# Designing a helical minibinder against a Bacillus phage portal protein

The target is a phage portal protein from Bacillus, possibly just one domain of it. The site is a mostly helical surface, with aromatic and aliphatic side chains bordered by charged ones. The binder has 63 residues and meets it with two helices.

Target sequence: MTVIKVNLEETVQEFEIGGKVYRLAYDDESLGRYLRRMRAFYRSSVDATNKKFDEMTEAEQDEMTAKALKEAEEIMDTFFGEGSFHPIYEACGKSMQNLYNVIEAVGEFLEDKASKVKAEKRASYVNRK

Starting binder: MSSIDNLVFLLLPAISIASRFANLLEEYEDDDEDGDGEYRLASARRRSRRIIRRLFRFLRRRR

Co-folded model of the target and the binder:
Amino acid sequence: MTVIKVNLEETVQEFEIGGKVYRLAYDDESLGRYLRRMRAFYRSSVDATNKKFDEMTEAEQDEMTAKALKEAEEIMDTFFGEGSFHPIYEACGKSMQNLYNVIEAVGEFLEDKASKVKAEKRASYVNRK
Amino acid sequence: MSSIDNLVFLLLPAISIASRFANLLEEYEDDDEDGDGEYRLASARRRSRRIIRRLFRFLRRRR
Repeated sequence: MTVIKVNLEETVQEFEIGGKVYRLAYDDESLGRYLRRMRAFYRSSVDATNKKFDEMTEAEQDEMTAKALKEAEEIMDTFFGEGSFHPIYEACGKSMQNLYNVIEAVGEFLEDKASKVKAEKRASYVNRK
Repeated sequence: MSSIDNLVFLLLPAISIASRFANLLEEYEDDDEDGDGEYRLASARRRSRRIIRRLFRFLRRRR
């Protein structure tokens, strides 16, 4: 009797940020949470670009800054687990730009995995003939 | 940099990053369907480029 070995990849990726290791799960349920969060972030970001920046009061500017920081916190905690934002933000030197670079790295990883899944799906479909 | 300039400067990468995930969502959702995914992806990409150009123009006008 022949045993067919099926190669199974783990669905967890480690990211090193500021000398500390964080784990990103990319099972189907986790991916769904990330994509829903980022869809909300996109909508919020687009809405922010519709503001008349020249007419914003200081209070409105502070509110927009606080909202951006809160959204980044929600993204970090969604990606890496509750409580992850603060140590990552500190490691980023409290720079929103550096924080966005972390989000970009996650996005690049997920995009790469999505491309591999599509290629494997197509190969499986062809082999079914 | 003024507070407004900082906000606009942060929006550029935010739109770019969110647009990358939006493109990922559309590719993931529409593998099997004809037409609609391509239109949504093209629309999101065009919208994001338009927004980014507008933000660069705003920053440039402030010198």

All structures and effects described here are computed predictions about the interface, not measurements. Each mutant is compared with the baseline, the best design so far. Residue names such as Y100 refer to the target unless marked as the binder's, and position numbers refer to the binder.

## P to R at position 13 and R to E at position 47

Proline 13, in the binder's first helix, rests on Y100, while arginine 47, in its second, grazes Y42. The double mutant is a better predicted binder and becomes the baseline. The new arginine keeps the Y100 contact, hydrogen-bonds to Q97 and N101, and forms a salt bridge with E104. The glutamate hydrogen-bonds to Y42, touches V46 and pairs with R43. Both complement nearby target charges, and removing proline may help the helix, but their contributions cannot be separated.

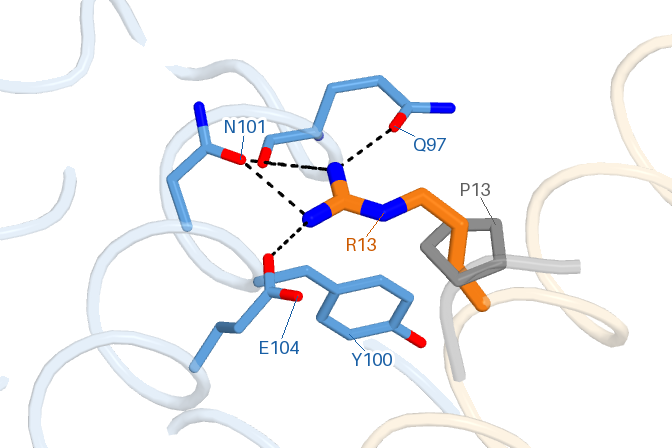
P to R at position 13 beside Q97, Y100, N101 and E104, with the old side chain gray, the new one orange and target residues blue. Only one of the repeated predictions is pictured each time, with dashes for its possible hydrogen bonds; the discussion ignores those that don't recur across predictions.

## R to H at position 62

The binder's arginine forms a salt bridge with D54. With histidine, predicted binding is about the same, and the baseline stays. A hydrogen bond to D54 replaces the bridge and apparently suffices.

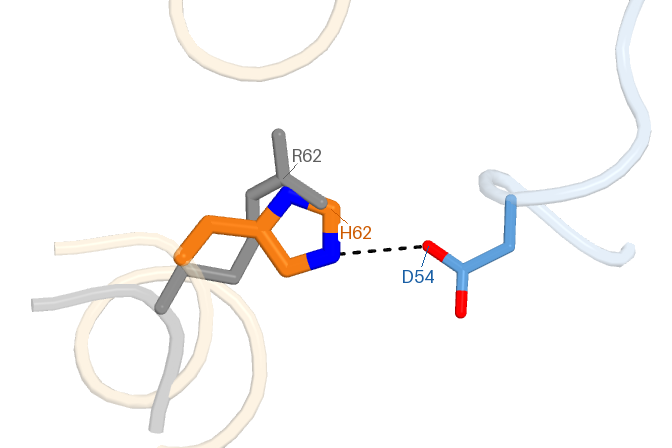
R to H at position 62, with D54.

## L to W at position 24

This first-helix leucine lies against L35, L110 and E111. The mutant scores level with the baseline and is not kept. Tryptophan gives up L35, reaches L31 and A114, and hydrogen-bonds to the L110 backbone. There seems to be room for a large ring, but no net reward.

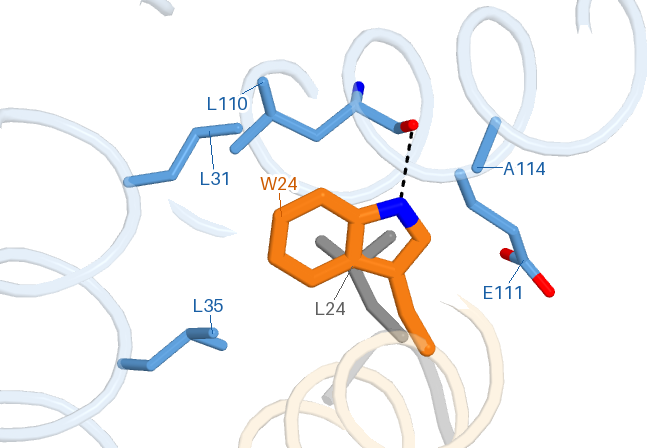
L to W at position 24 among L31, L35, L110, E111 and A114.

## L to W at position 11 and L to F at position 55

Leucine 11 contacts A48, T49 and F53, and leucine 55 also meets F53. Together the substitutions are predicted to destabilize the complex, so both are dropped. Tryptophan leaves T49 and F53 for S45, M64, K67 and A68, while phenylalanine touches T49 and F53. The added bulk may disturb a fit that suits leucines, though either ring could be responsible.

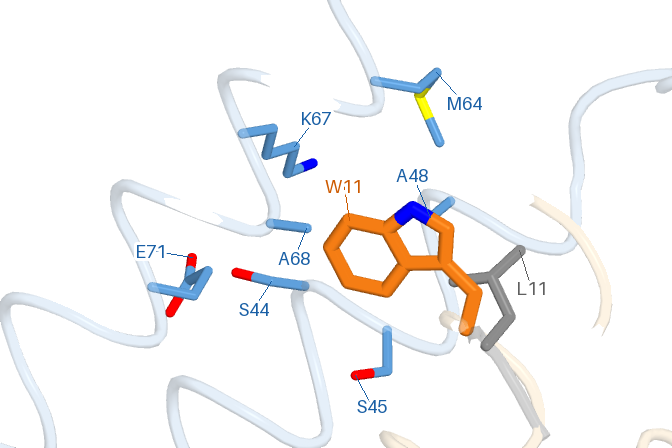
L to W at position 11 near S45, A48, M64, K67 and A68.

## I to V at position 4 and F to M at position 9

Isoleucine 4 sits against F53 and Q61, and phenylalanine 9 only brushes Q97. Predicted binding hardly moves, and the baseline stands. Both replacements keep the same partners, suggesting some tolerance at this end of the first helix.

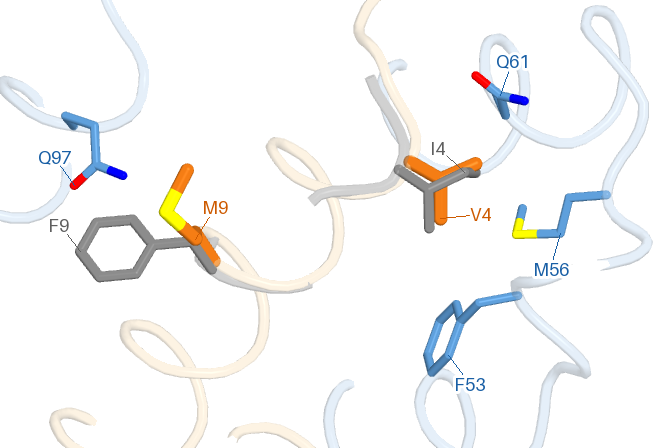
I to V at position 4 and F to M at position 9, with F53, M56, Q61 and Q97.

## A to T at position 14

The binder's alanine nestles against F41 and Y100. The threonine mutant is expected to be a weaker binder and is discarded. It gains a contact with S45 and a hydrogen bond to Y100, but the binder's I17 loses I103. A branched side chain may crowd this spot.

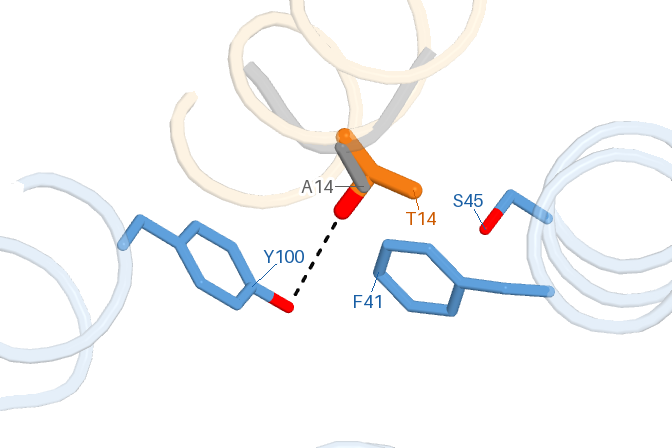
A to T at position 14 beside F41, S45 and Y100.

## A to V at position 14

Valine now replaces the same alanine next to F41 and Y100. It too scores below the baseline and is set aside. Both aromatic contacts remain, yet the binder's I17 again loses I103. Since valine has threonine's shape without its hydroxyl, size or branching is a likelier problem than polarity.

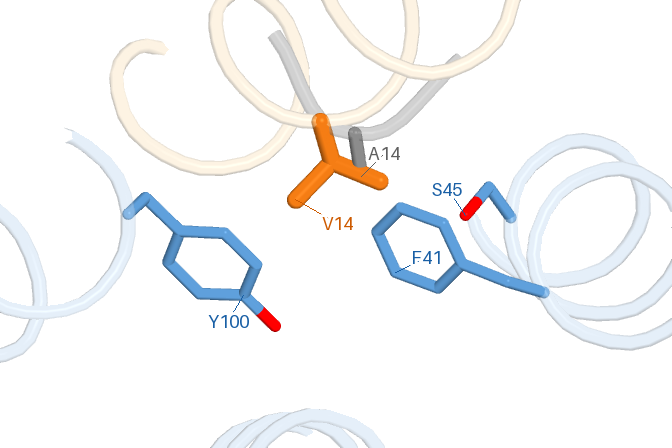
A to V at position 14 beside F41, S45 and Y100.

## A to G at position 18

One turn further along, the binder's alanine touches Y42. Predicted binding is stronger with glycine, and this mutant becomes the baseline. Glycine scarcely meets Y42, but the binder's I15 gains T49, its F21 gains I103, and its Y28 hydrogen-bonds to the L110 backbone, while a few other contacts lapse. Glycine usually costs helix stability, but losing the methyl may let this helix settle closer to the target.

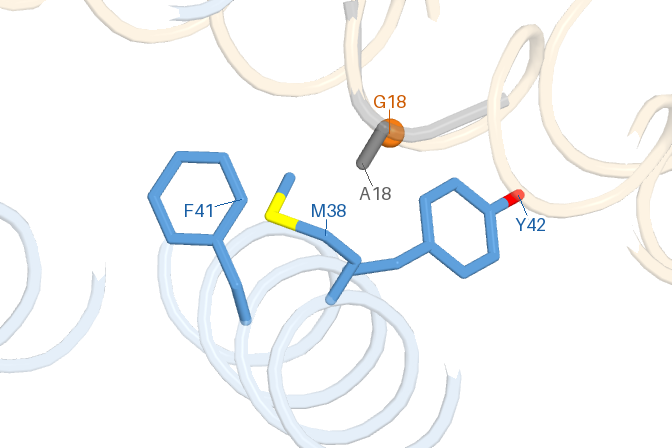
A to G at position 18, with M38, F41 and Y42.

## I to V at position 4 and L to T at position 24

Isoleucine 4 contacts F53 and Q61, and leucine 24 now contacts L110 and E111. This mutant is a poorer predicted binder and is not retained. Valine keeps its partners, whereas threonine loses L110 and only skims E111. Since valine was tolerated in an earlier pair, suspicion falls on position 24, which may need the nonpolar reach of leucine or tryptophan.

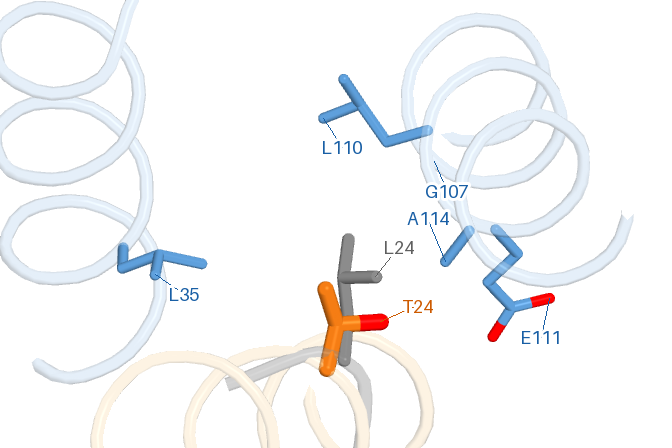
L to T at position 24 near L35, L110, E111 and A114.

## L to F at position 25 and I to L at position 51

Leucine 25 leans on L35, and isoleucine 51, in the second helix, on V46 and T49. The pair scores below the baseline, which is unchanged. Phenylalanine adds Y34 and the new leucine keeps both neighbors. The binder's Y28 loses its hydrogen bond, but the contacts offer no clear explanation.

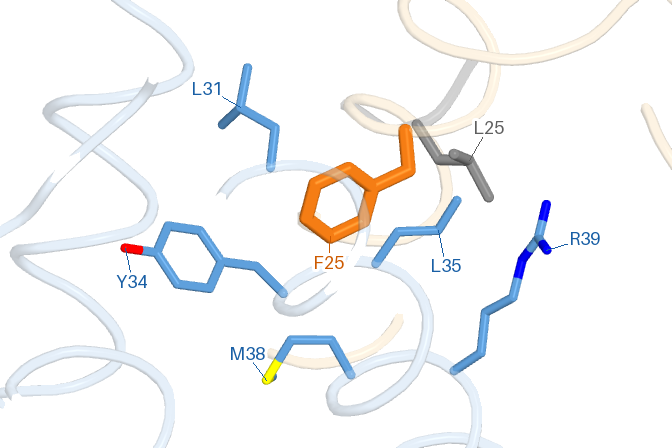
L to F at position 25 near L31, Y34, L35, M38 and R39.

## S to T at position 48

This second-helix serine lies against Y42. The substitution is predicted to destabilize the complex and is not adopted. Threonine hydrogen-bonds to Y42, but the binder's E47 loses its own bond to that tyrosine and its contact with V46. The new bond may simply displace a more useful arrangement.

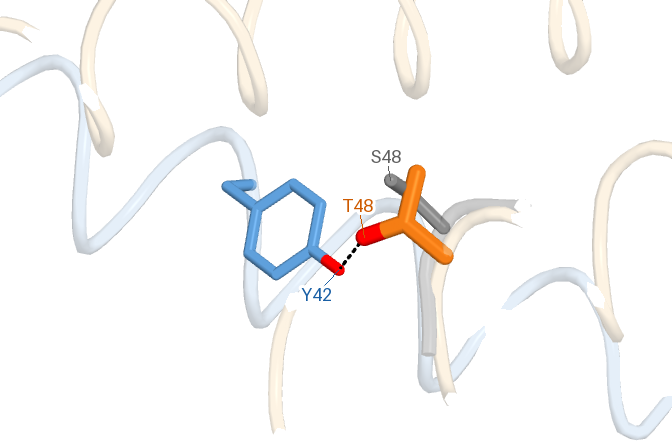
S to T at position 48, with Y42.

## L to I at position 7 and Y to F at position 28

Leucine 7 touches Q61 and M64. Tyrosine 28 touches L31 and A114 and hydrogen-bonds to the L110 backbone. The mutant is expected to bind about as well as the baseline, which remains. Isoleucine loses M64, and phenylalanine keeps the ring contacts without the hydrogen bond. That bond therefore looks dispensable, and its loss is a doubtful explanation for other mutants.

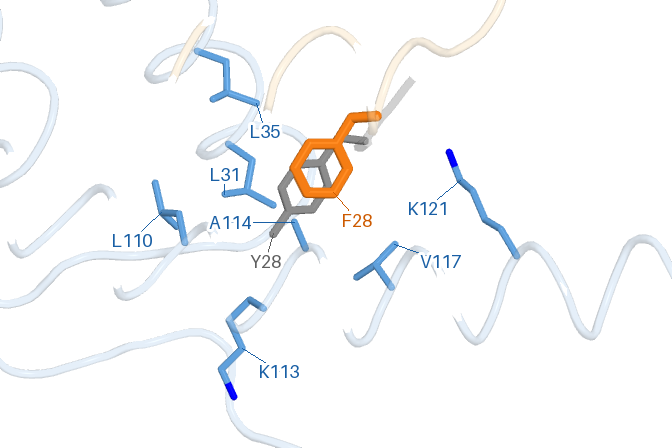
Y to F at position 28 near L31, L110, K113 and A114.

## S to P at position 3

Serine, near the start of the first helix, hydrogen-bonds to Q61. Proline leaves predicted binding essentially unchanged and is not carried forward. It makes only glancing contact with Q61, but the lost bond is peripheral, and proline is often tolerated in a helix's first turn.

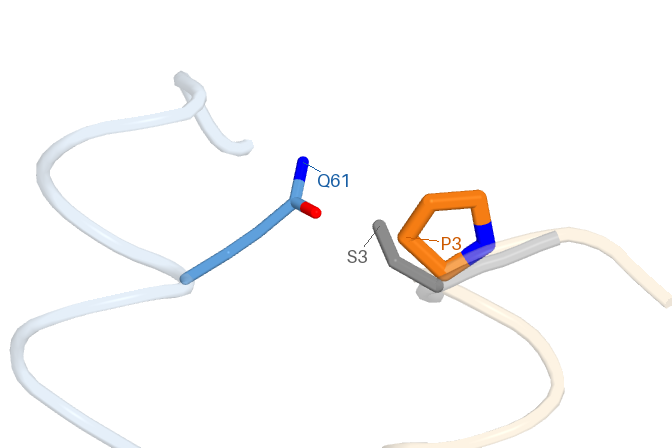
S to P at position 3, with Q61.

## L to Q at position 10

The binder's leucine spans M96, Q97 and Y100. The mutant scores about even with the baseline and does not replace it. Glutamine retains only M96, so the other contacts probably contribute little.

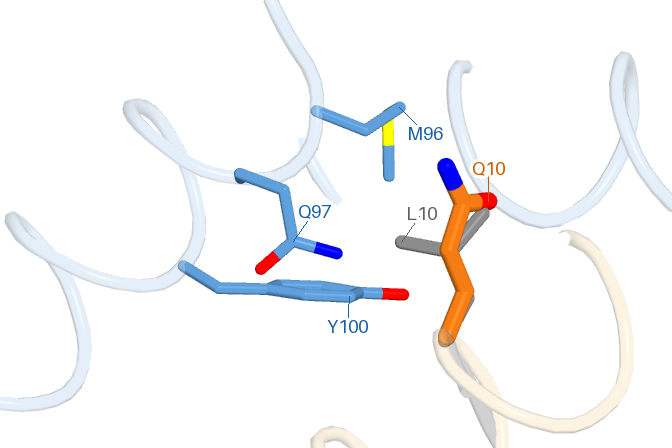
L to Q at position 10 beside M96, Q97 and Y100.

## I to Q at position 15 and R to L at position 54

Isoleucine 15 fits against Y42, S45, V46 and T49, and arginine 54 hydrogen-bonds to the side chain and backbone of T49. Predicted binding is far weaker, and both substitutions are abandoned. Glutamine trades the packing for a hydrogen bond to S45, and leucine makes no lasting contact. Both helices lose hold of the same stretch of target, and either loss could dominate.

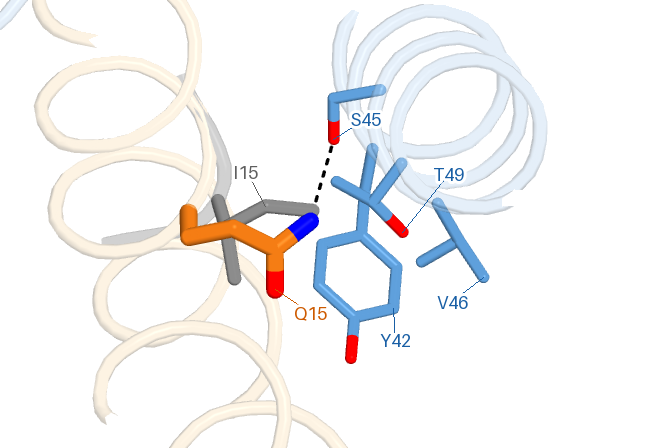
I to Q at position 15 among Y42, S45, V46 and T49.

## V to F at position 8 and F to T at position 21

Valine 8 touches F53, while phenylalanine 21 fills a pocket lined by M38, F79, I103 and G107. The mutant is a much poorer predicted binder, so the baseline holds. The new phenylalanine loses F53, as does the binder's L55, and threonine reaches neither F79 nor I103. An underfilled pocket is a plausible cause, but so is disruption around F53.

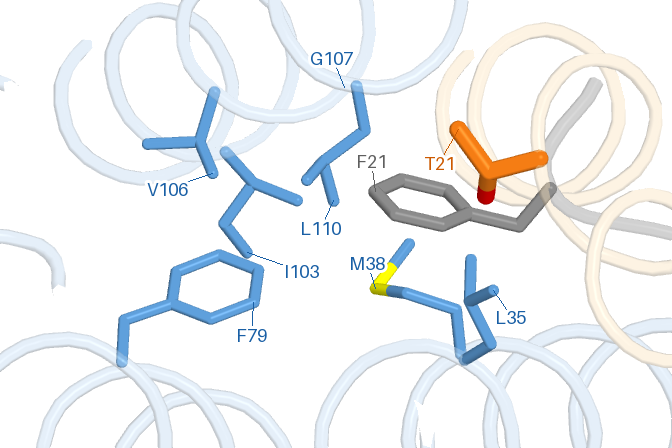
F to T at position 21 among M38, F79, I103, V106 and G107.

## A to I at position 22 and A to L at position 44

Alanine 22 has no consistent target partner. Alanine 44 touches Y42 and hydrogen-bonds to it through the binder's backbone. These substitutions are predicted to stabilize the complex, and both are kept. Isoleucine reaches M38, R39 and Y42, while leucine lies against Y42 without the hydrogen bond. The binder's E26 gains a salt bridge to R39, although its R20 loses those to E104 and E108. Fuller nonpolar cover around Y42 probably helps, but neither substitution is tested alone.

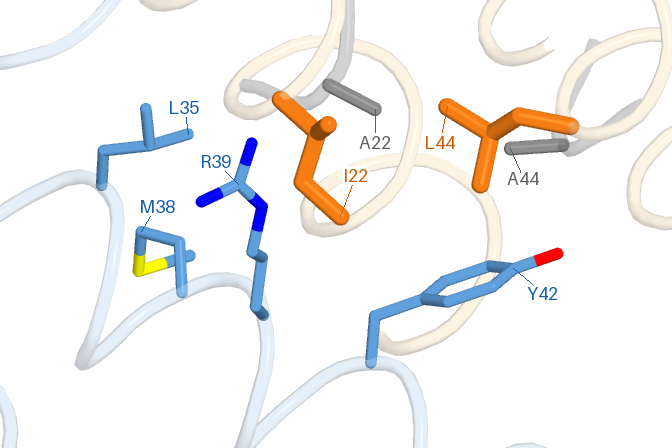
A to I at position 22 and A to L at position 44, with L35, M38, R39 and Y42.

## What this target wants from a binder

The best design overall carries R13, G18, I22, L44 and E47 on the binder. It scores far above the start, with a confidently predicted interface.

Final binder: MSSIDNLVFLLLRAISIGSRFINLLEEYEDDDEDGDGEYRLASLRRESRRIIRRLFRFLRRRR

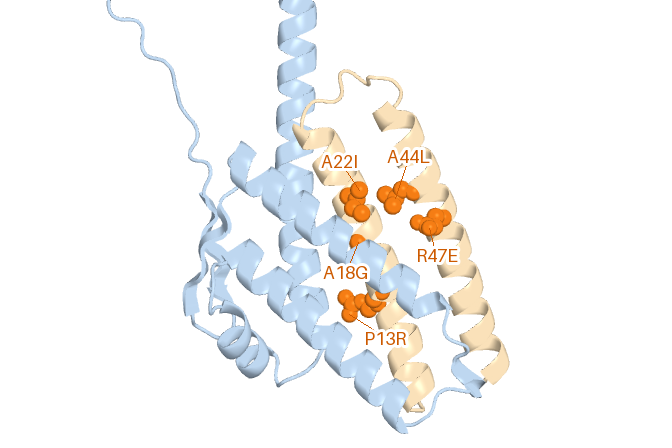
The final complex, with the target pale blue, the binder pale orange and side chains that differ from the start as orange spheres.

The predictions favor a nonpolar face on the first helix: leucine at 11 near F53, isoleucine at 15 against V46 and T49, phenylalanine at 21 in the pocket by F79, and a sizeable hydrophobic residue at 24. Aliphatic side chains at 22 and 44 cover Y42. Around this core, they favor arginine at 13 facing E104, glutamate at 47 facing R43, and arginine at 54 bonding to T49. Most of these preferences rest on paired substitutions.

Single substitutions give the clearest advice: keep alanine at 14, glycine at 18 and serine at 48, where slightly larger side chains fare worse. Positions 3, 4, 7, 9, 10, 28 and 62 appear to tolerate the changes tried. The predictions argue against β-branched residues at 14, small or polar replacements in the core, and extra aromatic bulk around F53.